The target is a bacterial DUF3791 domain-containing protein, or possibly a single domain of one. The binding site combines helical and loop residues, offering hydrophobic side chains, exposed backbone groups and an acidic edge. The binder is a nanobody of 117 residues. All structures and outcomes here are computed: statements about binding describe how good an interface is predicted to be, and none has been tested by experiment.

Target sequence: MKCWSEEQKALTRTIIRNVDIVAFSFSLTGINKGCTLDHLDGRFGYIKLEDALSDCFRVYEYEHDSLQATYETLELLIEDGWKVST

Starting nanobody: QVQLQESGGGLVQPGGSLRLSCAASGSTISSYNVGWYRQAPGKQREPVAISTIGGNPSYAEPVKGRFTISRDNAQNKVYLQMNSLKPEDTAVYYCWLFDRRTVRESWGQGTQVTVSS

Modelled complex:
């Protein structure tokens, strides 16, 4: 069964749990959707800054901004196959 | 409503240190994401350090390894320890709290930090 490495999962956990300033692009001048995520099945999405600050784990589709998934915990988001795009 | 008051700013030589303090009143900081932002003349306000309730602190790239955010829940204060200060750190520094429950933020009045020889 395909899955991200434990190192990739740990990085995802750290970045989102800490609301990493670089990953969430706190720049005030550009279009900033949030922290981008890659899924094992090739989907591309993001989690918004305000949602990460609120422990709200919603993943939006990158191009159309439609809600793709909602998870009760960060661990469930990771278990479903998402990782940060770094 | 939470009110924030910063202190500890001032004039310091390059390479020096300062410790900023933020006193909170009206609620306890243990329930909040906390942070420090700064604004240099002619620039937009930018995040410097953020400490989330469930996580470890994150820092803006220019300050990593030099600045440390911390909390004192007993005194209801947030701190920013600033070491190895550089002229580019000159700015007004703002204490920031974020209430995850209400999705509202609170700001202090700011404290000036000037790094100059």
């Amino acid at each position: 069964m395909k899955c991200w490495s434990e190192e990739q999962k740990a990085l995802t956990r750290t970045i989102i749990r800490n609301v990493d300033i670089v990953a969430f692009s706190f720049s005030l001048t550009g279009i900033n959707k949030g922290c981008t995520l890659d899924h094992l099945d090739g989907r591309f999405g993001y989690i918004k800054l305000e949602d990460a600050l609120s422990d709200c784990f919603r993943v939006y589709e990158y191009e159309h901004d439609s809600l793709q998934a909602t998870y009760e915990t960060l661990e469930l988001l990771i278990e479903d196959g998402w990782k940060v795009s770094t | 409503q939470v009110q924030l008051q910063e202190s500890g700013g001032g004039l310091v030589q390059p390479g020096g240190s300062l410790r900023l303090s933020c006193a909170a009143s009206g609620s306890t900081i243990s329930s909040y994401n906390v942070g420090w932002y700064r604004q240099a003349p002619g620039k937009q306000r930018e995040p410097v350090a953020i400490s989330t309730i469930g996580g470890n602190p994150s820092y803006a790239e220019p300050v990593k390894g030099r600045f440390t955010i911390s909390r004192d829940n007993a005194q209801n204060k947030v701190y920013l320890q600033m070491n190895s200060l550089k002229p580019e750190d000159t700015a007004v520094y703002y204490c920031w709290l974020f209430d995850r429950r209400t999705v509202r933020e609170s700001w202090g009045q700011g404290t000036q930090v000037t790094v100059s020889s």

Numbering runs sequentially along each chain and follows no antibody scheme. At the start, the binder's CDR2 and its framework residue Pro47 meet the target from Arg17 to Ile21. The binder's Asn33, Trp96 and Phe98 gather around target Leu53, while its Arg100 reaches target Ser54 and Asp55. Each trial mutates the best binder so far, called the parent.

## Trial 1: Positions 50 and 54

When it comes to isoleucine 50 to glutamine with glycine 54 to proline, predicted binding gets far worse. In the parent's CDR2, Ile50 rests against target Ile21 and Gly54 grazes target Arg17. The variant cannot be placed reliably on the target. Glutamine may spoil a hydrophobic contact and proline may distort the loop, but their effects cannot be separated.

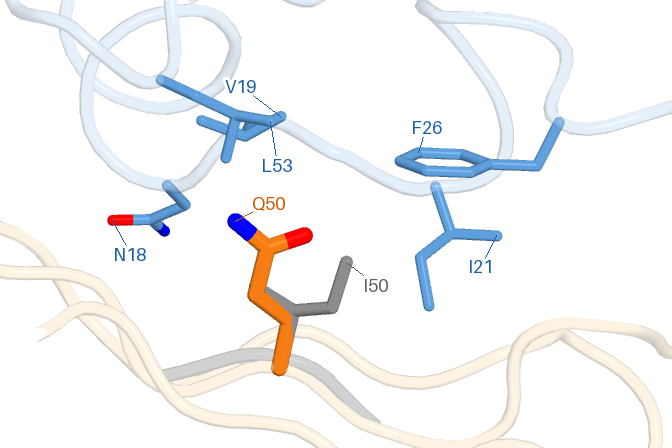
Isoleucine 50 (gray) to glutamine (orange), overlaid on the parent's pose, with target residues in blue, including Val19, Ile21 and Leu53. Here and below, any dashes link polar atoms that lie close in one sampled model; the discussion ignores those that don't recur across predictions.

## Trial 2: Position 100

Engineered into the parent, the arginine 100 to tyrosine mutation greatly loosens predicted binding. Arg100, in CDR3, lies against target Ser54 and forms a salt bridge with target Asp55. Tyrosine has no positive charge to offer the aspartate, which may be why no dependable complex emerges.

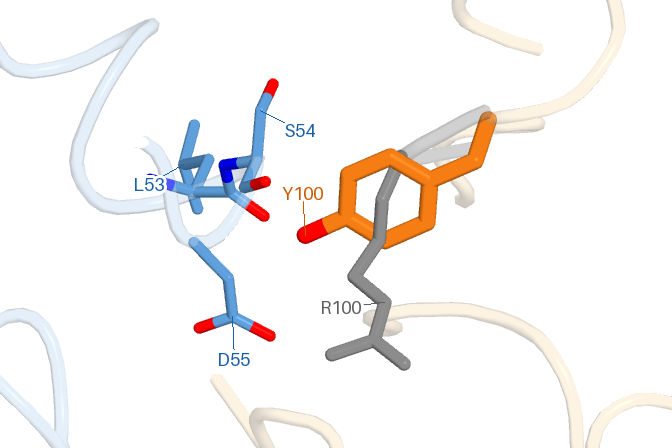
Arginine 100 to tyrosine, overlaid on the parent's pose beside target Leu53, Ser54 and Asp55.

## Trial 3: Position 33

With asparagine 33 to glutamate, the modelled association seems to deteriorate sharply. Asn33, in CDR1, hydrogen bonds to the backbone of target Leu53, whereas the variant's placement is uncertain. Glutamate normally cannot donate a hydrogen bond, and its charge probably sits poorly beside a leucine.

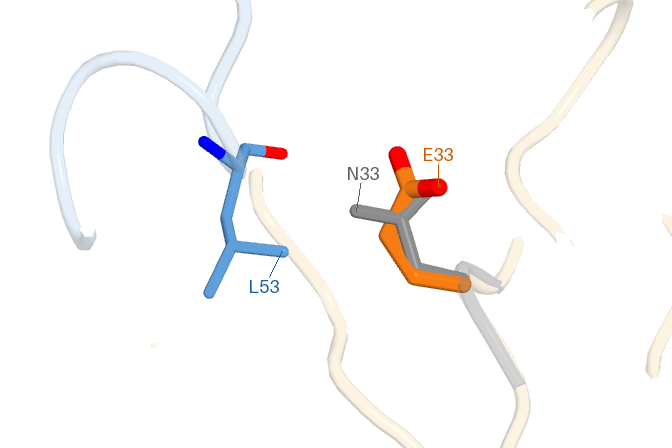
Asparagine 33 to glutamate, superposed on the parent's pose near target Leu53.

## Trial 4: Positions 54 and 59

All told, the variant with glycine 54 to isoleucine and tyrosine 59 to aspartate is predicted to bind far more weakly. These CDR2 residues only brush the target in the parent, Gly54 at Arg17 and Tyr59 at Ile21. Such light contacts do not explain why the variant lacks a convincing fit; a change in loop shape is one possibility.

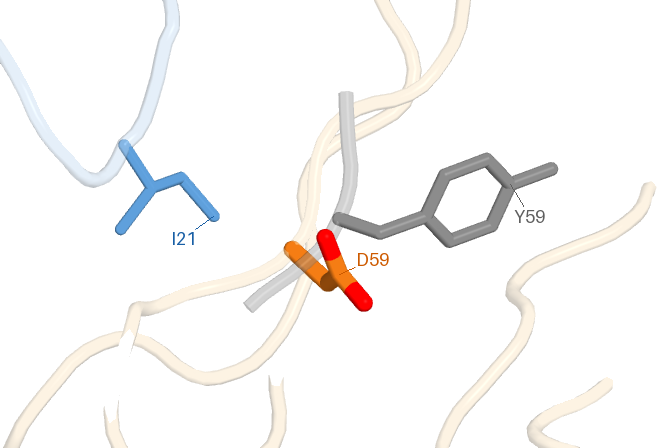
Tyrosine 59 to aspartate, with target Ile21.

## Trial 5: Position 33

For predicted binding, asparagine 33 to histidine is beneficial. His33 keeps the hydrogen bond to the backbone of target Leu53 and also presses against that residue. Elsewhere, the binder's Val103 gains a contact with target Glu50. The imidazole ring plausibly suits this spot because it combines polar nitrogens with a flat packing surface. This variant becomes the parent.

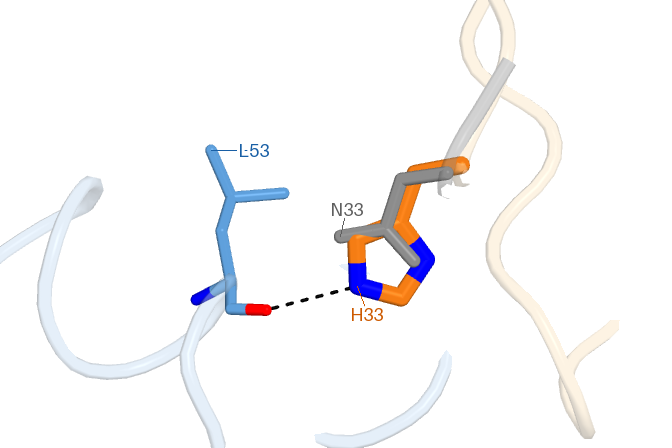
Asparagine 33 to histidine, with target Leu53.

## Trial 6: Position 54

The glycine 54 to serine variant is built from the new parent, and it is predicted to be the weaker binder. Neither residue makes a lasting contact with the target, so contacts do not explain the loss. Glycine may allow a CDR2 turn that is harder to form once a side chain is present.

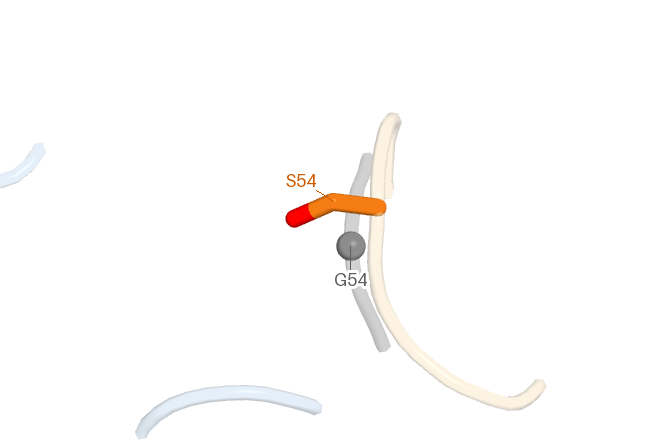
Glycine 54 to serine, with no target residue near enough to draw.

## Trial 7: Positions 59 and 100

When tyrosine 59 to lysine is paired with arginine 100 to tyrosine, computed binding gets far worse. The parent's Tyr59 skims target Ile21 and Val22, and its Arg100 pairs with target Asp55. The variant finds no clear binding position. Losing the salt bridge could be enough, given trial 2, so the effect of the lysine remains unknown.

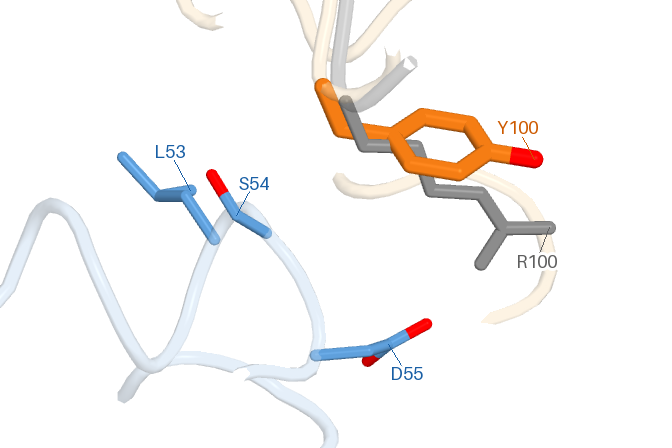
Arginine 100 to tyrosine, with target Leu53, Ser54 and Asp55.

## Trial 8: Position 33

Introduced into the parent, histidine 33 to threonine loosens predicted binding severely. His33 supplies both a hydrogen bond and packing at target Leu53, and with threonine the complex is poorly defined. Threonine can form hydrogen bonds too, but its short, branched side chain probably lacks the reach.

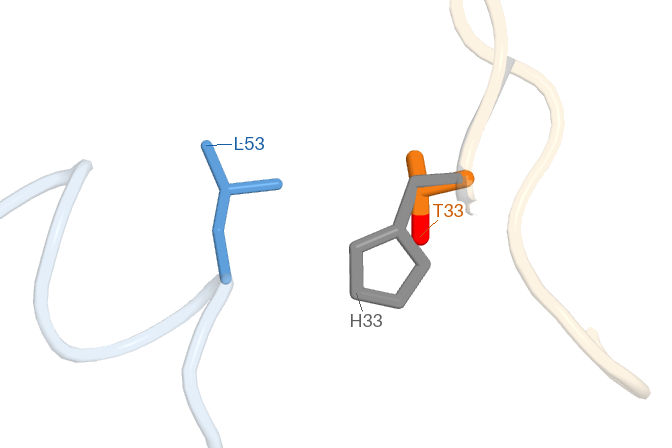
Histidine 33 to threonine, overlaid on the parent's pose beside target Leu53.

## Trial 9: Position 58

With serine 58 to alanine, the predicted association seems to deteriorate greatly. In this parent, Ser58 of CDR2 sits against target Asp20 and hydrogen bonds to the backbone of target Ile21. The variant has no trustworthy placement. Since alanine is serine without the hydroxyl, the result suggests that this small polar group matters a great deal.

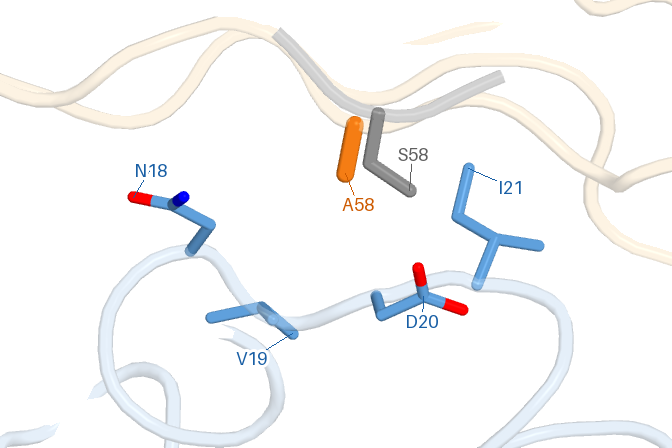
Serine 58 to alanine, with target Asn18, Val19, Asp20 and Ile21.

## Trial 10: Position 55

Overall, the glycine 55 to leucine variant is expected to bind much more weakly. Gly55, in CDR2, lies just within reach of target Arg17 and Asn18, while the leucine's contacts cannot be assigned with confidence. A bulky side chain might crowd the target here, or the loop may need glycine's flexibility.

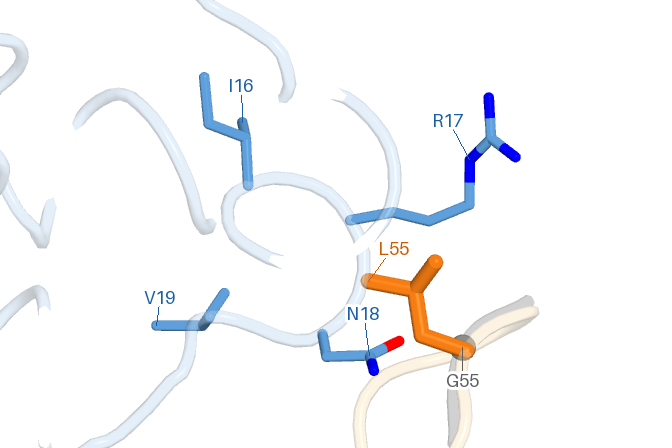
Glycine 55 to leucine, superposed on the parent's pose near target Ile16, Arg17, Asn18 and Val19.

## Trial 11: Positions 58 and 98

For modelled binding, serine 58 to glycine together with phenylalanine 98 to isoleucine is very harmful. The parent's Ser58 engages target Asp20 and Ile21, and Phe98 in CDR3 leans on target Leu53. The variant, whose orientation is unresolved, gives up both a hydroxyl and an aromatic ring. Trial 9 suggests that the first loss could suffice, so isoleucine cannot be judged on its own.

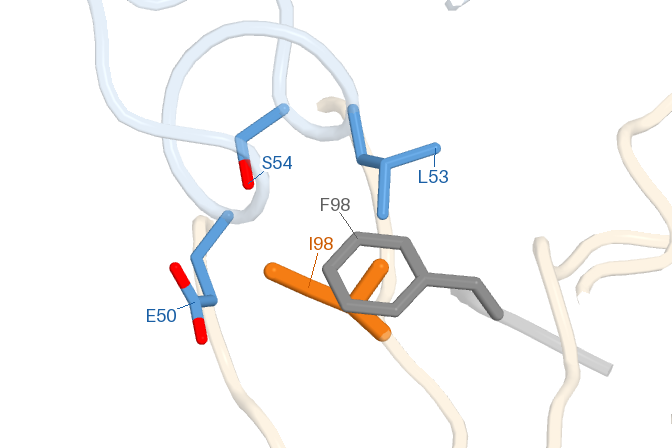
Phenylalanine 98 to isoleucine, with target Glu50, Leu53 and Ser54.

## Trial 12: Positions 33 and 52

Built from the parent, the variant with histidine 33 to valine and threonine 52 to glutamine is by far the weaker binder in the prediction. The parent's His33 holds target Leu53, while Thr52 in CDR2 hydrogen bonds to the backbone of target Arg17 and nestles against Asn18 and Val19. No reliable arrangement replaces these contacts. Valine's side chain cannot hydrogen bond and glutamine may be too long, so either could be responsible.

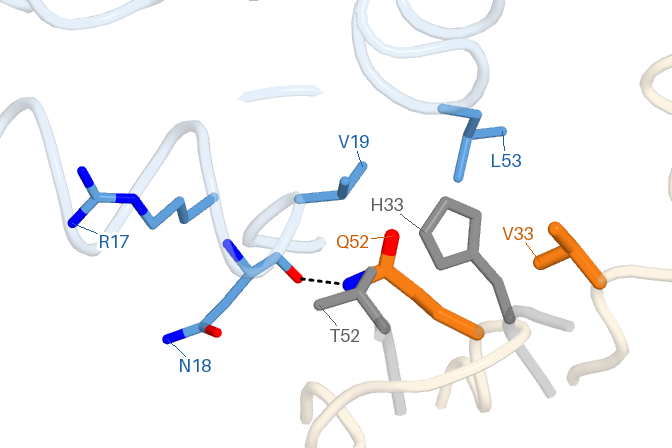
Threonine 52 to glutamine and histidine 33 to valine, with target Arg17, Asn18, Val19 and Leu53.

## Trial 13: Position 54

Now, when it comes to glycine 54 to leucine, predicted binding gets far worse. Position 54 has no consistent target contact before or after, so again the contacts give no explanation. Both a small polar residue and a large hydrophobic one fare worse than glycine, which suggests a requirement of the loop itself.

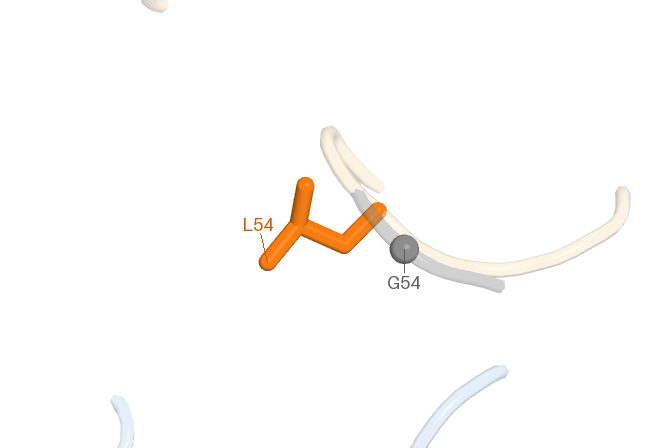
Glycine 54 to leucine, with no target residue close enough to show.

## Trial 14: Position 33

Placed in the parent, the histidine 33 to phenylalanine mutation greatly loosens computed binding. Phenylalanine retains a flat ring but lacks the nitrogens that let histidine hydrogen bond to the backbone of target Leu53. The variant cannot be positioned with confidence, so a ring alone appears insufficient, though the extra size may also contribute.

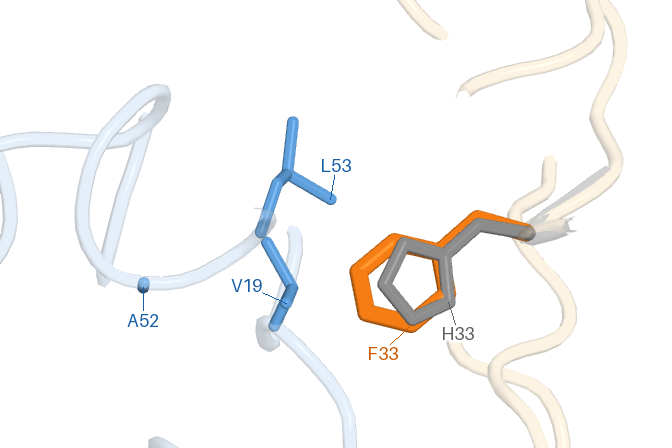
Histidine 33 to phenylalanine, overlaid on the parent's pose with target Val19, Ala52 and Leu53.

## Trial 15: Positions 101 and 103

With arginine 101 to tyrosine and valine 103 to lysine, the predicted association seems to improve. Both positions belong to CDR3, and 101 has no persistent target contact in either form. Val103 touches target Glu50, whereas Lys103 lies against target Ser54 and comes close to target Arg58.

Neighbouring positive charges would normally repel, so the contacts do not fully explain the gain. Lysine's long side chain may pack usefully, or tyrosine may help the loop indirectly, but neither mutation is tested alone. Both are carried into the new parent.

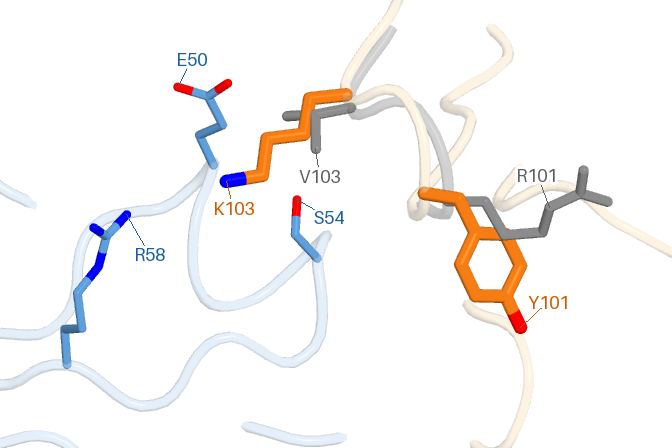
Valine 103 to lysine and arginine 101 to tyrosine, with target Glu50, Ser54 and Arg58.

## Trial 16: Positions 98 and 100

All told, the variant with phenylalanine 98 to glutamate and arginine 100 to histidine is predicted to bind far more weakly. The parent's Phe98 covers target Leu53 and its Arg100 pairs with target Asp55, but the variant has no well-defined fit. Glutamate would bring charge to a hydrophobic contact, and the shorter, mostly neutral histidine is a poor salt bridge partner. Either or both may account for the loss.

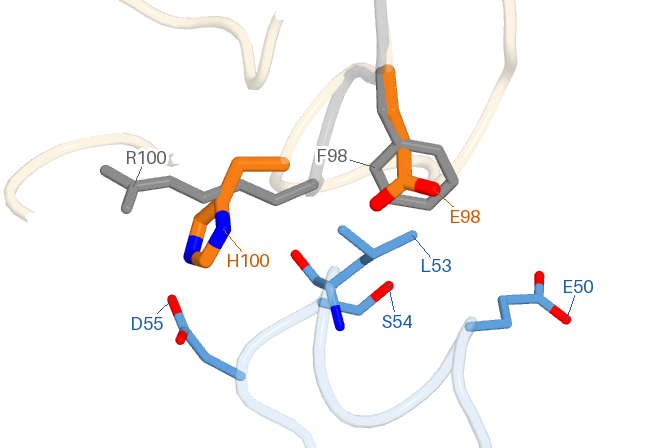
Arginine 100 to histidine and phenylalanine 98 to glutamate, superposed on the parent's pose with target Glu50, Leu53, Ser54 and Asp55.

## Trial 17: Positions 54 and 100

For predicted binding, glycine 54 to asparagine with arginine 100 to glutamate is strongly harmful. In the parent, Gly54 grazes target Arg17 and Arg100 forms the salt bridge to target Asp55; where the variant would sit is unclear. Glutamate probably repels the aspartate, but replacing Gly54 is also costly in trials 6 and 13, so the charge reversal may not act alone.

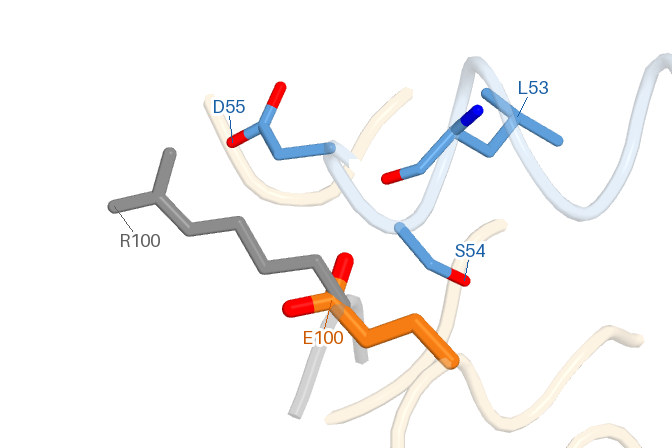
Arginine 100 to glutamate, with target Leu53, Ser54 and Asp55.

## Trial 18: Position 58

The serine 58 to proline variant, built from the parent, is predicted to be much the weaker binder. Ser58 contacts target Asp20 and hydrogen bonds to the backbone of target Ile21, and with proline no credible complex emerges. Proline lacks the hydroxyl, as alanine and glycine do, and may also strain the binder's backbone.

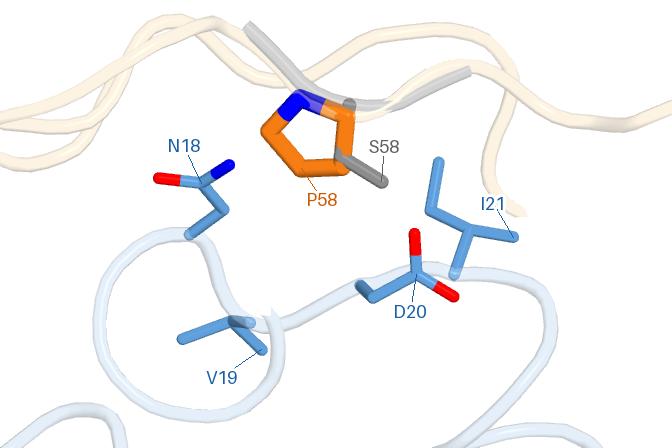
Serine 58 to proline, overlaid on the parent's pose with target Asn18, Val19, Asp20 and Ile21.

## The design and its interface

The best design overall comes from trial 15 and carries asparagine 33 to histidine, arginine 101 to tyrosine and valine 103 to lysine. Its predicted binding is far better than that of the starting nanobody, although confidence in the modelled interface is only moderate.

Final nanobody: QVQLQESGGGLVQPGGSLRLSCAASGSTISSYHVGWYRQAPGKQREPVAISTIGGNPSYAEPVKGRFTISRDNAQNKVYLQMNSLKPEDTAVYYCWLFDRYTKRESWGQGTQVTVSS

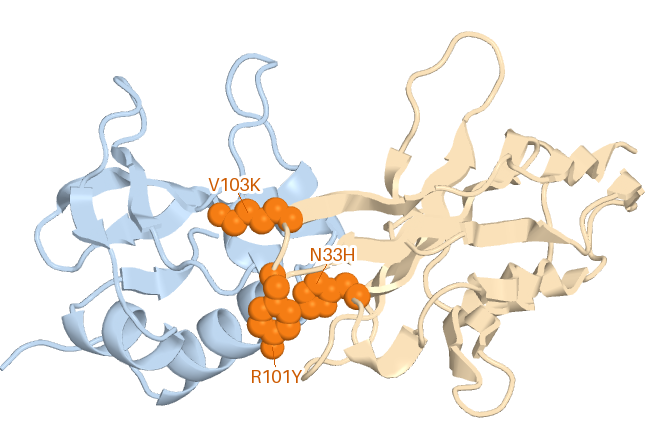
The whole final complex, with the target in pale blue, the binder in pale orange and the side chains that differ from the start as orange spheres.

Around target Leu53, the predictions favor a binder that both packs and hydrogen bonds. Histidine does this best among the residues tried at position 33, with asparagine next and glutamate, threonine and phenylalanine far behind. The binder's aromatic Trp96 and Phe98 complete the patch, though neither is mutated alone. Nearby, position 100 appears to need a long, positive side chain for target Asp55, and the binder's Tyr101 and Lys103 are favored as a pair.

Along target Arg17 to Ile21, the predictions favor leaving CDR2 as it starts. The binder's Pro47 and Ile50 provide hydrophobic contact with target Ile21, its Asn56 backbone bonds to target Asn18, and its small, hydroxyl-bearing Thr52 and Ser58 bond to the target backbone. Of these, Ser58 has the most direct support. The changes to avoid are removing that hydroxyl, giving up the positive charge at position 100, and adding side chains at Gly54 or Gly55, which seem to matter despite making little contact with the target.